# Substitutions in a nanobody against a tetratricopeptide repeat protein

The target was a tetratricopeptide repeat protein from Thermoprotei, or one domain of it: MEKNESLEEVKQLIDQGKTYYTEGKYSKAEIMYKQALEILKKKYGEHPDVVMVLKKLGLVYEDQGKHFDAENAYKQAQEILRKYSRSGSS

The starting binder was a nanobody: DVQLVESGGGVVQPGGSLRLSCVASGYTVRGNRFGWYRQAPGKEREKVAHIKEGGGTEYADSAKGRFTISRDESKNTVYLQMNSLRPEDTAAYYCRALVLGRIKFYWGQGTLVTVSS

Here is the predicted structure of the unmutated complex.
């Protein structure tokens, strides 16, 4: 039960981030997605949602014109996916 | 492989117009994201405009009302129509793509735009 509270907080942050992103409030969306990412990495490691949040954050950076940050977010997502492929999940 | 090739740059007088083209190969422009960036001498590269996978567009304040980003799926090309050009628009202009299925960004080689009387 306690472990699901952290995942519920992550879902709420992602939902808030999506709302801000849709409204064009990219700086606020960035904050929400960074907080969700921090929780996921700290408590759950390479949770499947880490890749999803990194991709959302990369789009936020791209739309802000922060092209280096966008590329970095996508590189991290690719590295996580590569690890899963190398460990035989594919 | 994915490639982006820009064209349409040149020298133009203030108040003039240019249309930049970015031809994509190795993937379709439909359903992907594209942007135009520019870099003036001694300055950082900055976004000018983008077009989202759903067709929504967004412009930097310096470009609003003067520039229009669009795409033509039949020619696999993204355009930047630049009107009412000013000397401060002088820069190298770069096409940039996010290919969503590859989780990767791509840059074109750039095309030079000089606005000078």
């Amino acid at each position: 039960m306690e472990k699901n509270e952290s995942l519920e907080e992550v879902k709420q942050l992602i939902d808030q981030g999506k709302t801000y992103y849709t409204e064009g409030k990219y700086s606020k969306a960035e904050i929400m997605y960074k907080q969700a990412l921090e929780i996921l990495k700290k408590k759950y490691g390479e949770h499947p949602d880490v890749v999803m949040v990194l991709k959302k954050l990369g789009l936020v950076y791209e739309d802000q014109g922060k092209h280096f940050d966008a590329e970095n977010a996508y590189k991290q997502a690719q590295e996580i996916l590569r690890k899963y492929s190398r460990s035989g999940s594919s | 492989d994915v490639q982006l090739v820009e064209s349409g740059g040149g020298v133009v007088q203030p108040g003039g117009s240019l249309r930049l083209s970015c031809v994509a190969s190795g993937y379709t422009v439909r359903g992907n994201r594209f942007g135009w960036y520019r870099q003036a001498p001694g300055k950082e590269r900055e976004k000018v405009a983008h077009i989202k996978e759903g067709g929504g567009t967004e412009y930097a304040d310096s470009a609003k009302g003067r520039f229009t980003i669009s795409r033509d799926e039949s020619k696999n090309t993204v355009y930047l129509q630049m009107n009412s050009l000013r000397p401060e628009d002088t820069a190298a202009y770069y096409c940039r793509a996010l290919v969503l299925g590859r989780i990767k960004f791509y840059w074109g080689q750039g095309t030079l735009v000089t606005v000078s009387s």

The site was largely helical. Target E62, D63 and E71 offered negative charges, beside a packing surface formed by K55, L59 and Y74. Numbering is sequential along each chain and follows no antibody scheme. Nothing was measured; all structures and effects on binding were computed.

## K52H + L98W

Binder K52 formed a salt bridge with target D63, and binder L98 lay against target Y74. The variant ranked far lower than the start, which remained the current lead. It could not be placed reliably on the target, so the cause was unresolved.

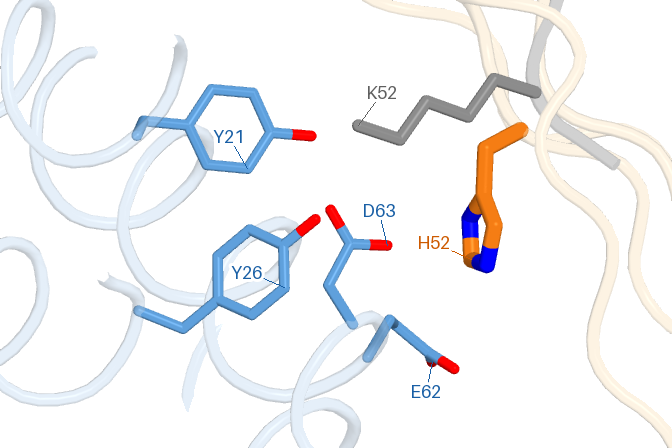
K52H, with the old side chain gray, the new one orange, and target Y21, Y26, E62 and D63 blue. These views use one predicted model apiece and draw its polar contacts as dashes; the text follows the consensus of the predictions, so the two can differ.

## E58N + F105V

Binder E58 hydrogen-bonded to target Y26, while F105 contacted target E62, A70, E71 and Y74. Predicted affinity was higher, and the variant became the current lead. N58 only grazed target D63, and V105 retained target E71 and Y74. Removing a negative charge near an acidic surface may have outweighed the lost contacts, although neither substitution was tested alone.

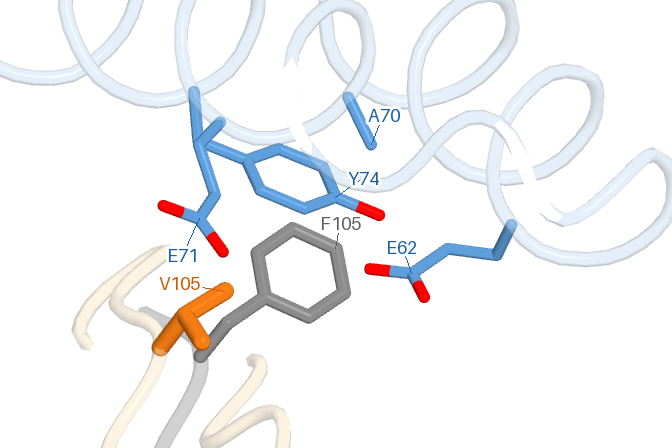
F105V beside target E62, A70, E71 and Y74.

## L98Y + R102I

Binder L98 touched target Y74, and the backbone of R102 hydrogen-bonded to target Q78. The modelled interaction got weaker. I102 kept that bond and Y98 additionally reached target L59, but binder H50 lost its packing against target D63. The larger ring may have shifted the fit.

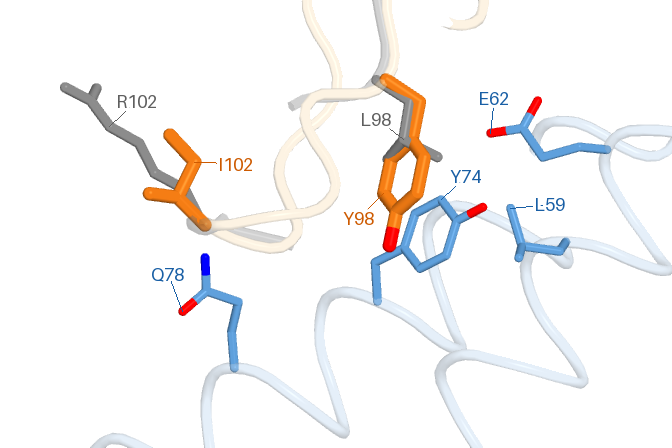
L98Y + R102I with target L59, E62, Y74 and Q78.

## N32Y + R33W + I103F

Binder N32 had no steady contact, R33 bonded to target Y21 and D63, and I103 rested against target K55, Y74, A77 and L81. This variant ranked higher and became the current lead.

Y32 stayed out of contact, while W33 covered target L59 and E62. F103 added target V51 and Q78, including a backbone hydrogen bond to the latter, and binder L100 gained target L59. The broad aromatic side chains plausibly buried more surface, but their contributions could not be separated.

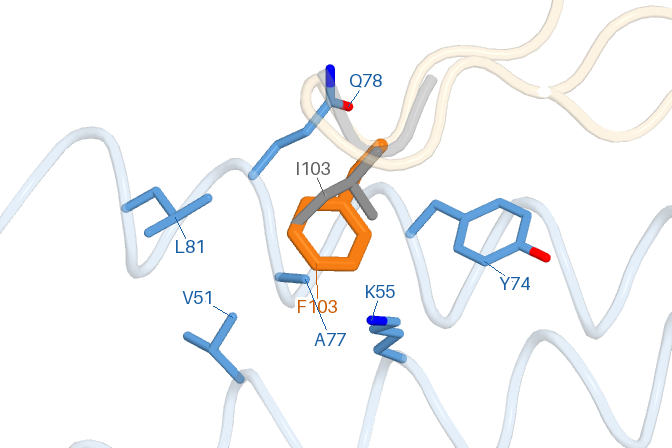
I103F among target V51, K55, Y74, A77, Q78 and L81.

## N58H + L98I + F103T

Binder N58 grazed target Y26 and D63, L98 contacted target E62 and Y74, and F103 filled the patch around target K55 and Y74. Predicted affinity was much lower. H58 made no steady contact and I98 kept both partners. T103 gained a hydrogen bond to target Q78 but lost V51, A77 and L81, probably a poor trade for nonpolar packing.

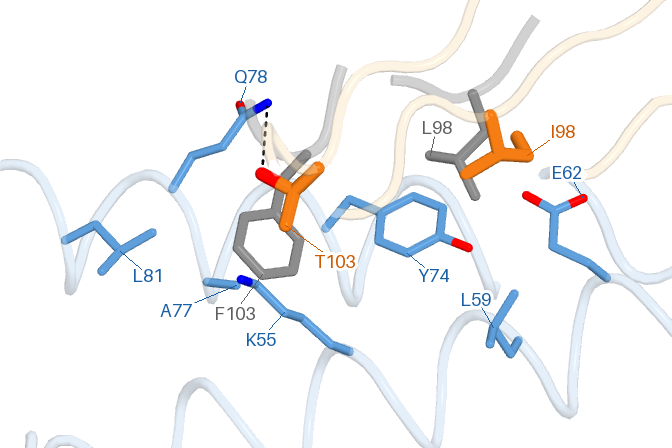
F103T + L98I with target K55, E62, Y74 and Q78.

## L100N + F103I

Binder L100 lay against target K55 and L59, and F103 reached as far as target V51. The pair was predicted to be harmful. N100 lost both contacts, I103 fell short of V51, and binder W33 left target L59. Reduced hydrophobic coverage was a likely cause.

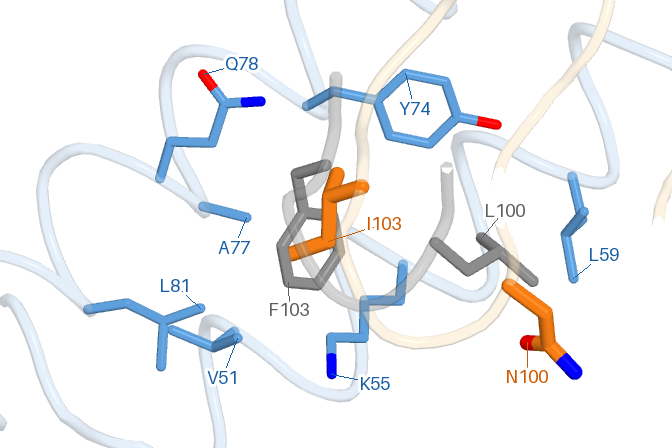
F103I + L100N near target V51, K55, L59 and Y74.

## K52G + R96D + L98F

Binder K52 bonded to target Y21 and D63, R96 formed salt bridges with target E62 and E71, and L98 touched target E62 and Y74. The variant was far inferior by the score. No dependable binding geometry emerged, though removing positive charges and placing aspartate near glutamates would be expected to turn attraction into repulsion.

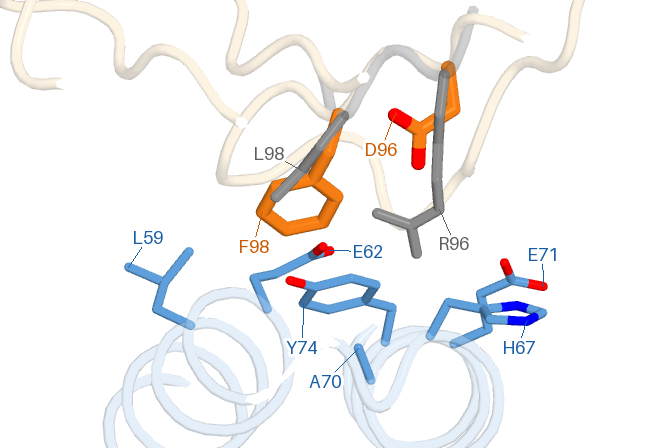
R96D + L98F, overlaid on the current lead's pose, with target E62, E71 and Y74.

## R96K + L98V

Binder R96 bridged target E62 and E71, while L98 met target E62 and Y74. The modelled interaction became much weaker. K96 paired only with E62, and V98 touched only Y74. Both substitutions preserved chemical class, suggesting that shape mattered too: lysine lacks arginine's broad charged group, and valine is shorter than leucine.

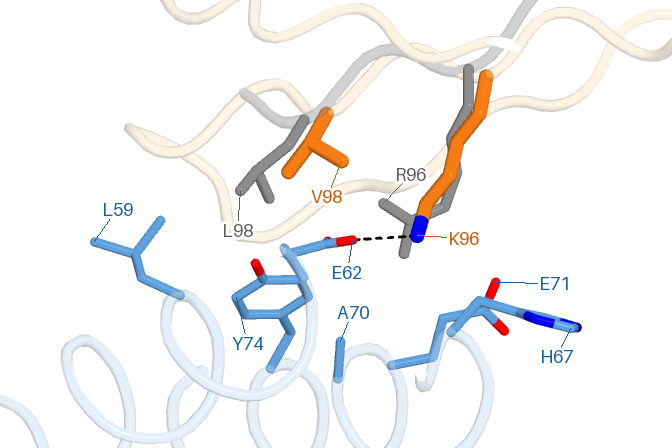
R96K + L98V facing target E62, E71 and Y74.

## L98F + F103Y

Binder L98 and F103 both leaned on target Y74. The variant ranked far below the current lead. F98 exchanged target E62 for L59, which binder L100 no longer touched. Y103 lost target V51 and the backbone bond to Q78. The added bulk may have disturbed the loop's seating.

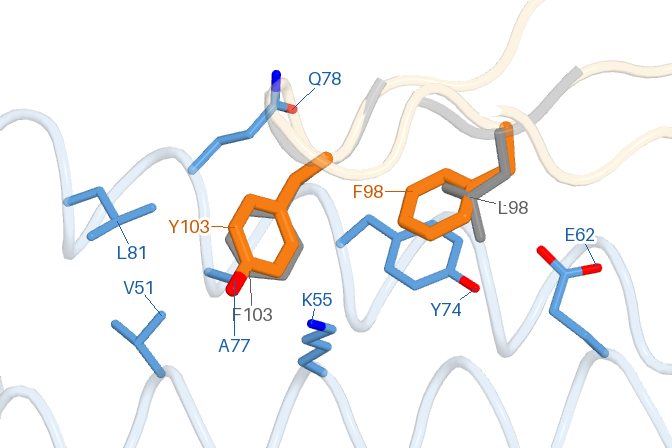
F103Y + L98F with target V51, E62, Y74 and Q78.

## L98Y + L100F

Binder L98 contacted target E62 and Y74, and L100 contacted target K55 and L59. These substitutions were predicted to be very harmful. The variant's placement was too uncertain to assign contacts, leaving crowding by the rings as conjecture.

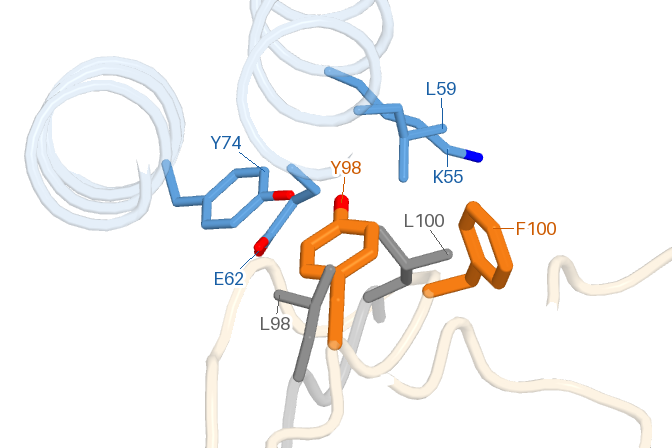
L98Y + L100F beside target K55, L59, E62 and Y74.

## H50K + N58K

Binder H50 hydrogen-bonded to target D63, and N58 brushed target Y26 and D63. Predicted affinity was lower. Both lysines made only marginal contact, and hydrogen bonds from binder K47 and R102 disappeared. Extra positive charge apparently did little without the geometry for a salt bridge.

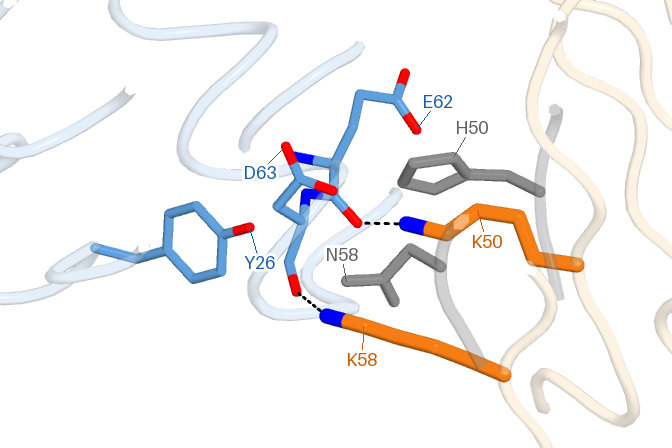
H50K + N58K near target Y26, E62 and D63.

## G101S

Binder G101, in CDR3, had no steady target contact. The variant was superior by the score and became the current lead. S101 had none either, so contacts did not explain the gain. Serine is less flexible than glycine and may have steadied the loop.

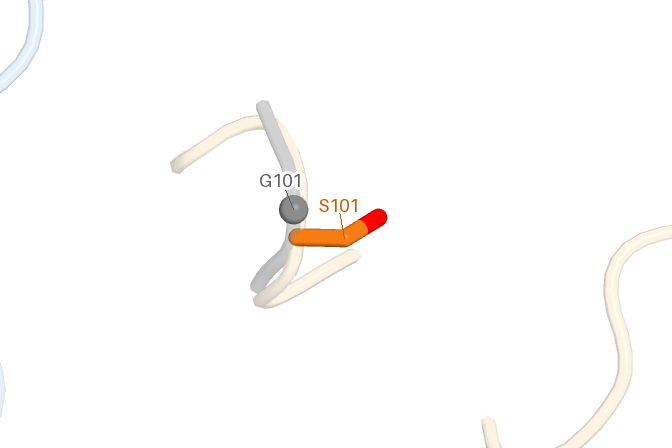
G101S, with no target residue close enough to draw.

## T28D + R30S + G31N

These binder residues lay in CDR1, without steady target contacts. The substitutions were predicted to be harmless but offered no clear gain, and were not kept. Although binder N58 gained a hydrogen bond to target D63, the new residues stayed off the interface, which probably explained the tolerance.

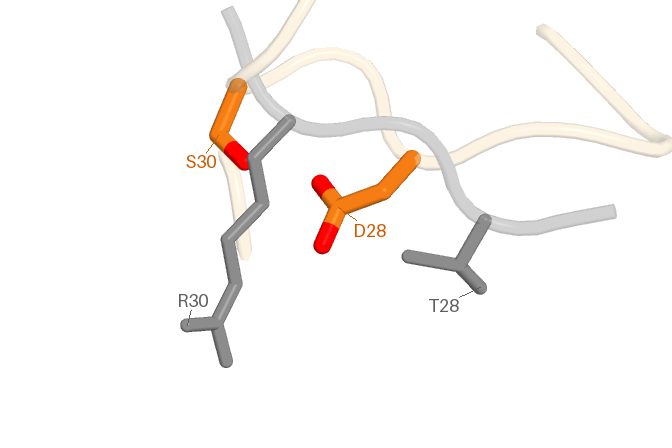
T28D + R30S, with no target residue within drawing range.

## H50Y + L98N

Binder H50 bonded to target D63, and L98 sat against target E62 and Y74. The modelled interaction weakened sharply. Nevertheless, Y50 hydrogen-bonded to D63, and N98 to E62 and Y74. Polar groups must shed water on burial, and the new bonds may not have repaid that cost.

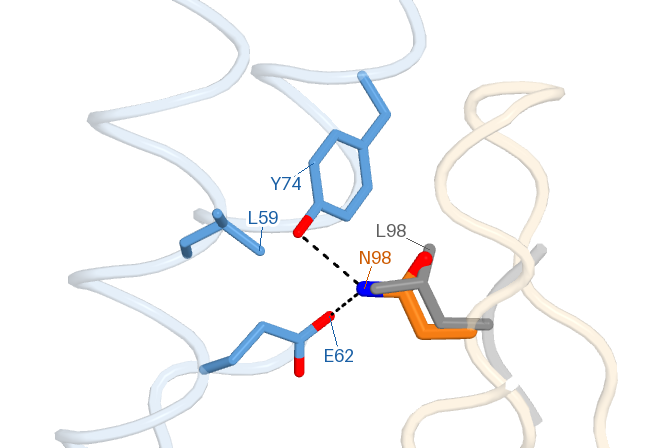
L98N with target L59, E62 and Y74.

## L100H

Binder L100 touched target K55 and L59. With this substitution alone, predicted affinity was much lower. H100 kept L59 but lost K55. Its polar ring probably suited the hydrocarbon stem of that lysine less well than leucine did.

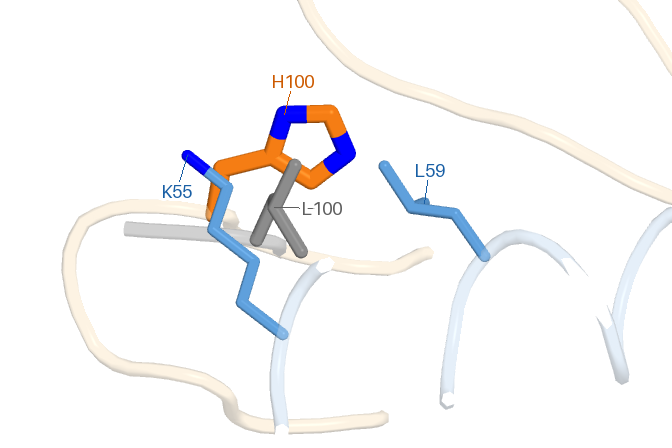
L100H beside target K55 and L59.

## L98H + L100Y + F103L

Binder L98, L100 and F103 together covered a surface including target V51, K55, L59, E62 and Y74. The variant ranked far lower. H98 hydrogen-bonded to target Y74 but lost E62, Y100 retained target K55 and L59, and L103 missed target V51. Binder W33 also left target L59, suggesting a poorer fit across the hydrophobic cluster.

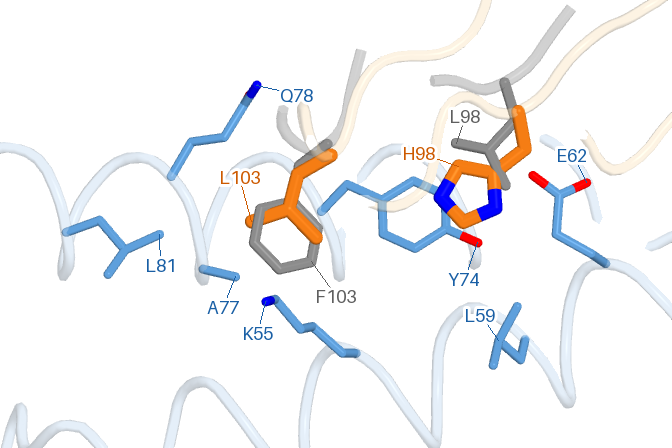
F103L + L98H with target K55, L59, E62 and Y74.

## W33R + R102Q + F103Y

Binder W33 covered target L59 and E62, while R102 and F103 made backbone bonds to target Q78. By the score, the variant was greatly inferior. R33 regained its bonds to target Y21 and D63, and both Q78 bonds survived, but Y103 lost target V51. The restored polar bonds seemingly could not offset the altered packing.

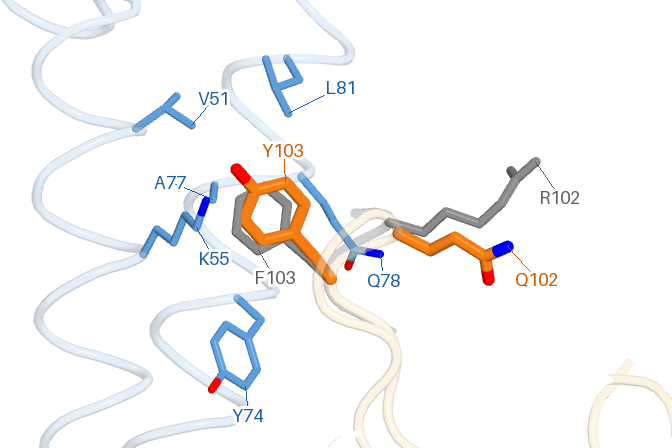
F103Y + R102Q among target V51, K55, Y74 and Q78.

## F34N + R102T + K104R

Binder F34 had no steady contact, the R102 backbone bonded to target Q78, and K104 grazed that same residue. The modelled interaction got stronger, making this variant the current lead. N34 stayed out of contact, and T102 and R104 only brushed Q78. Binder H50 gained target E62, F103 exchanged target V51 for L59, and binder L100 lost its packing. The interface may have resettled, but these contacts did not clearly explain the gain.

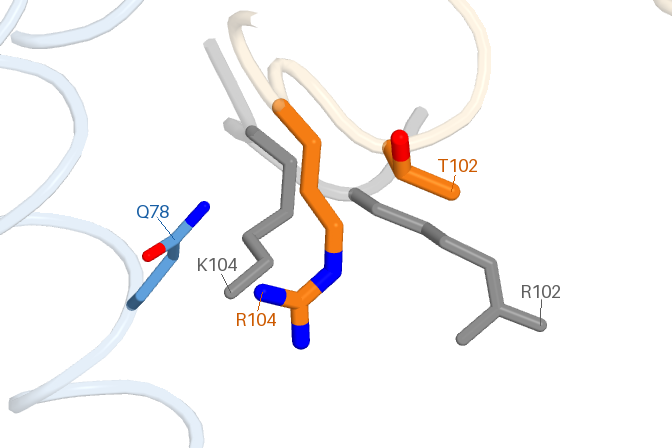
R102T + K104R near target Q78.

## The final design

The best design combined N32Y + R33W + F34N + E58N + G101S + R102T + I103F + K104R + F105V. It ranked far higher than the start, and its interface was predicted with confidence.

Its sequence was: DVQLVESGGGVVQPGGSLRLSCVASGYTVRGYWNGWYRQAPGKEREKVAHIKEGGGTNYADSAKGRFTISRDESKNTVYLQMNSLRPEDTAAYYCRALVLSTFRVYWGQGTLVTVSS

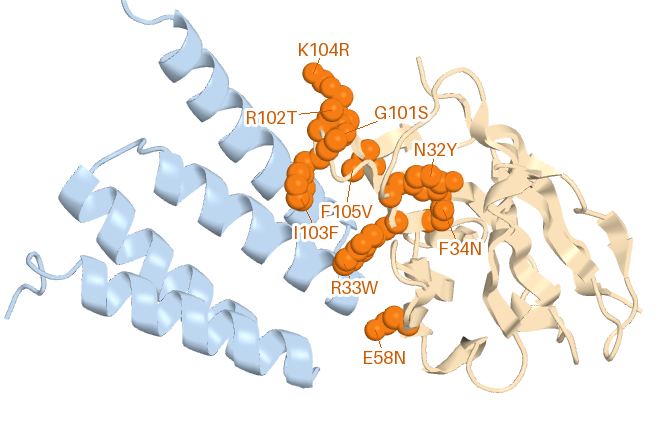
The final complex, with the target pale blue, the binder pale orange and substituted side chains as orange spheres.

## What this target wants from a binder

The predictions favored well-placed partners for the target's acidic residues: binder R96 for target E62 and E71, and binder K52 and H50 for target D63. Nearby, binder K47 bonded to the target backbone, and framework Y37, R45 and W107 surrounded target H67.

They also favored hydrophobic side chains of particular sizes: binder W33 over target L59 and E62, L98 and V105 against target Y74, and F103 across target K55, L59 and Y74. Every variant replacing L98 or F103 ranked lower, although each carried other substitutions too. Serine was preferred to glycine at binder position 101, despite making no steady contact.

The predictions argued against histidine at binder position 100 and, less directly, against acidic residues at 58 or 96, losing either salt bridge of R96, and trading fitted nonpolar packing for extra bulk or hydrogen bonds.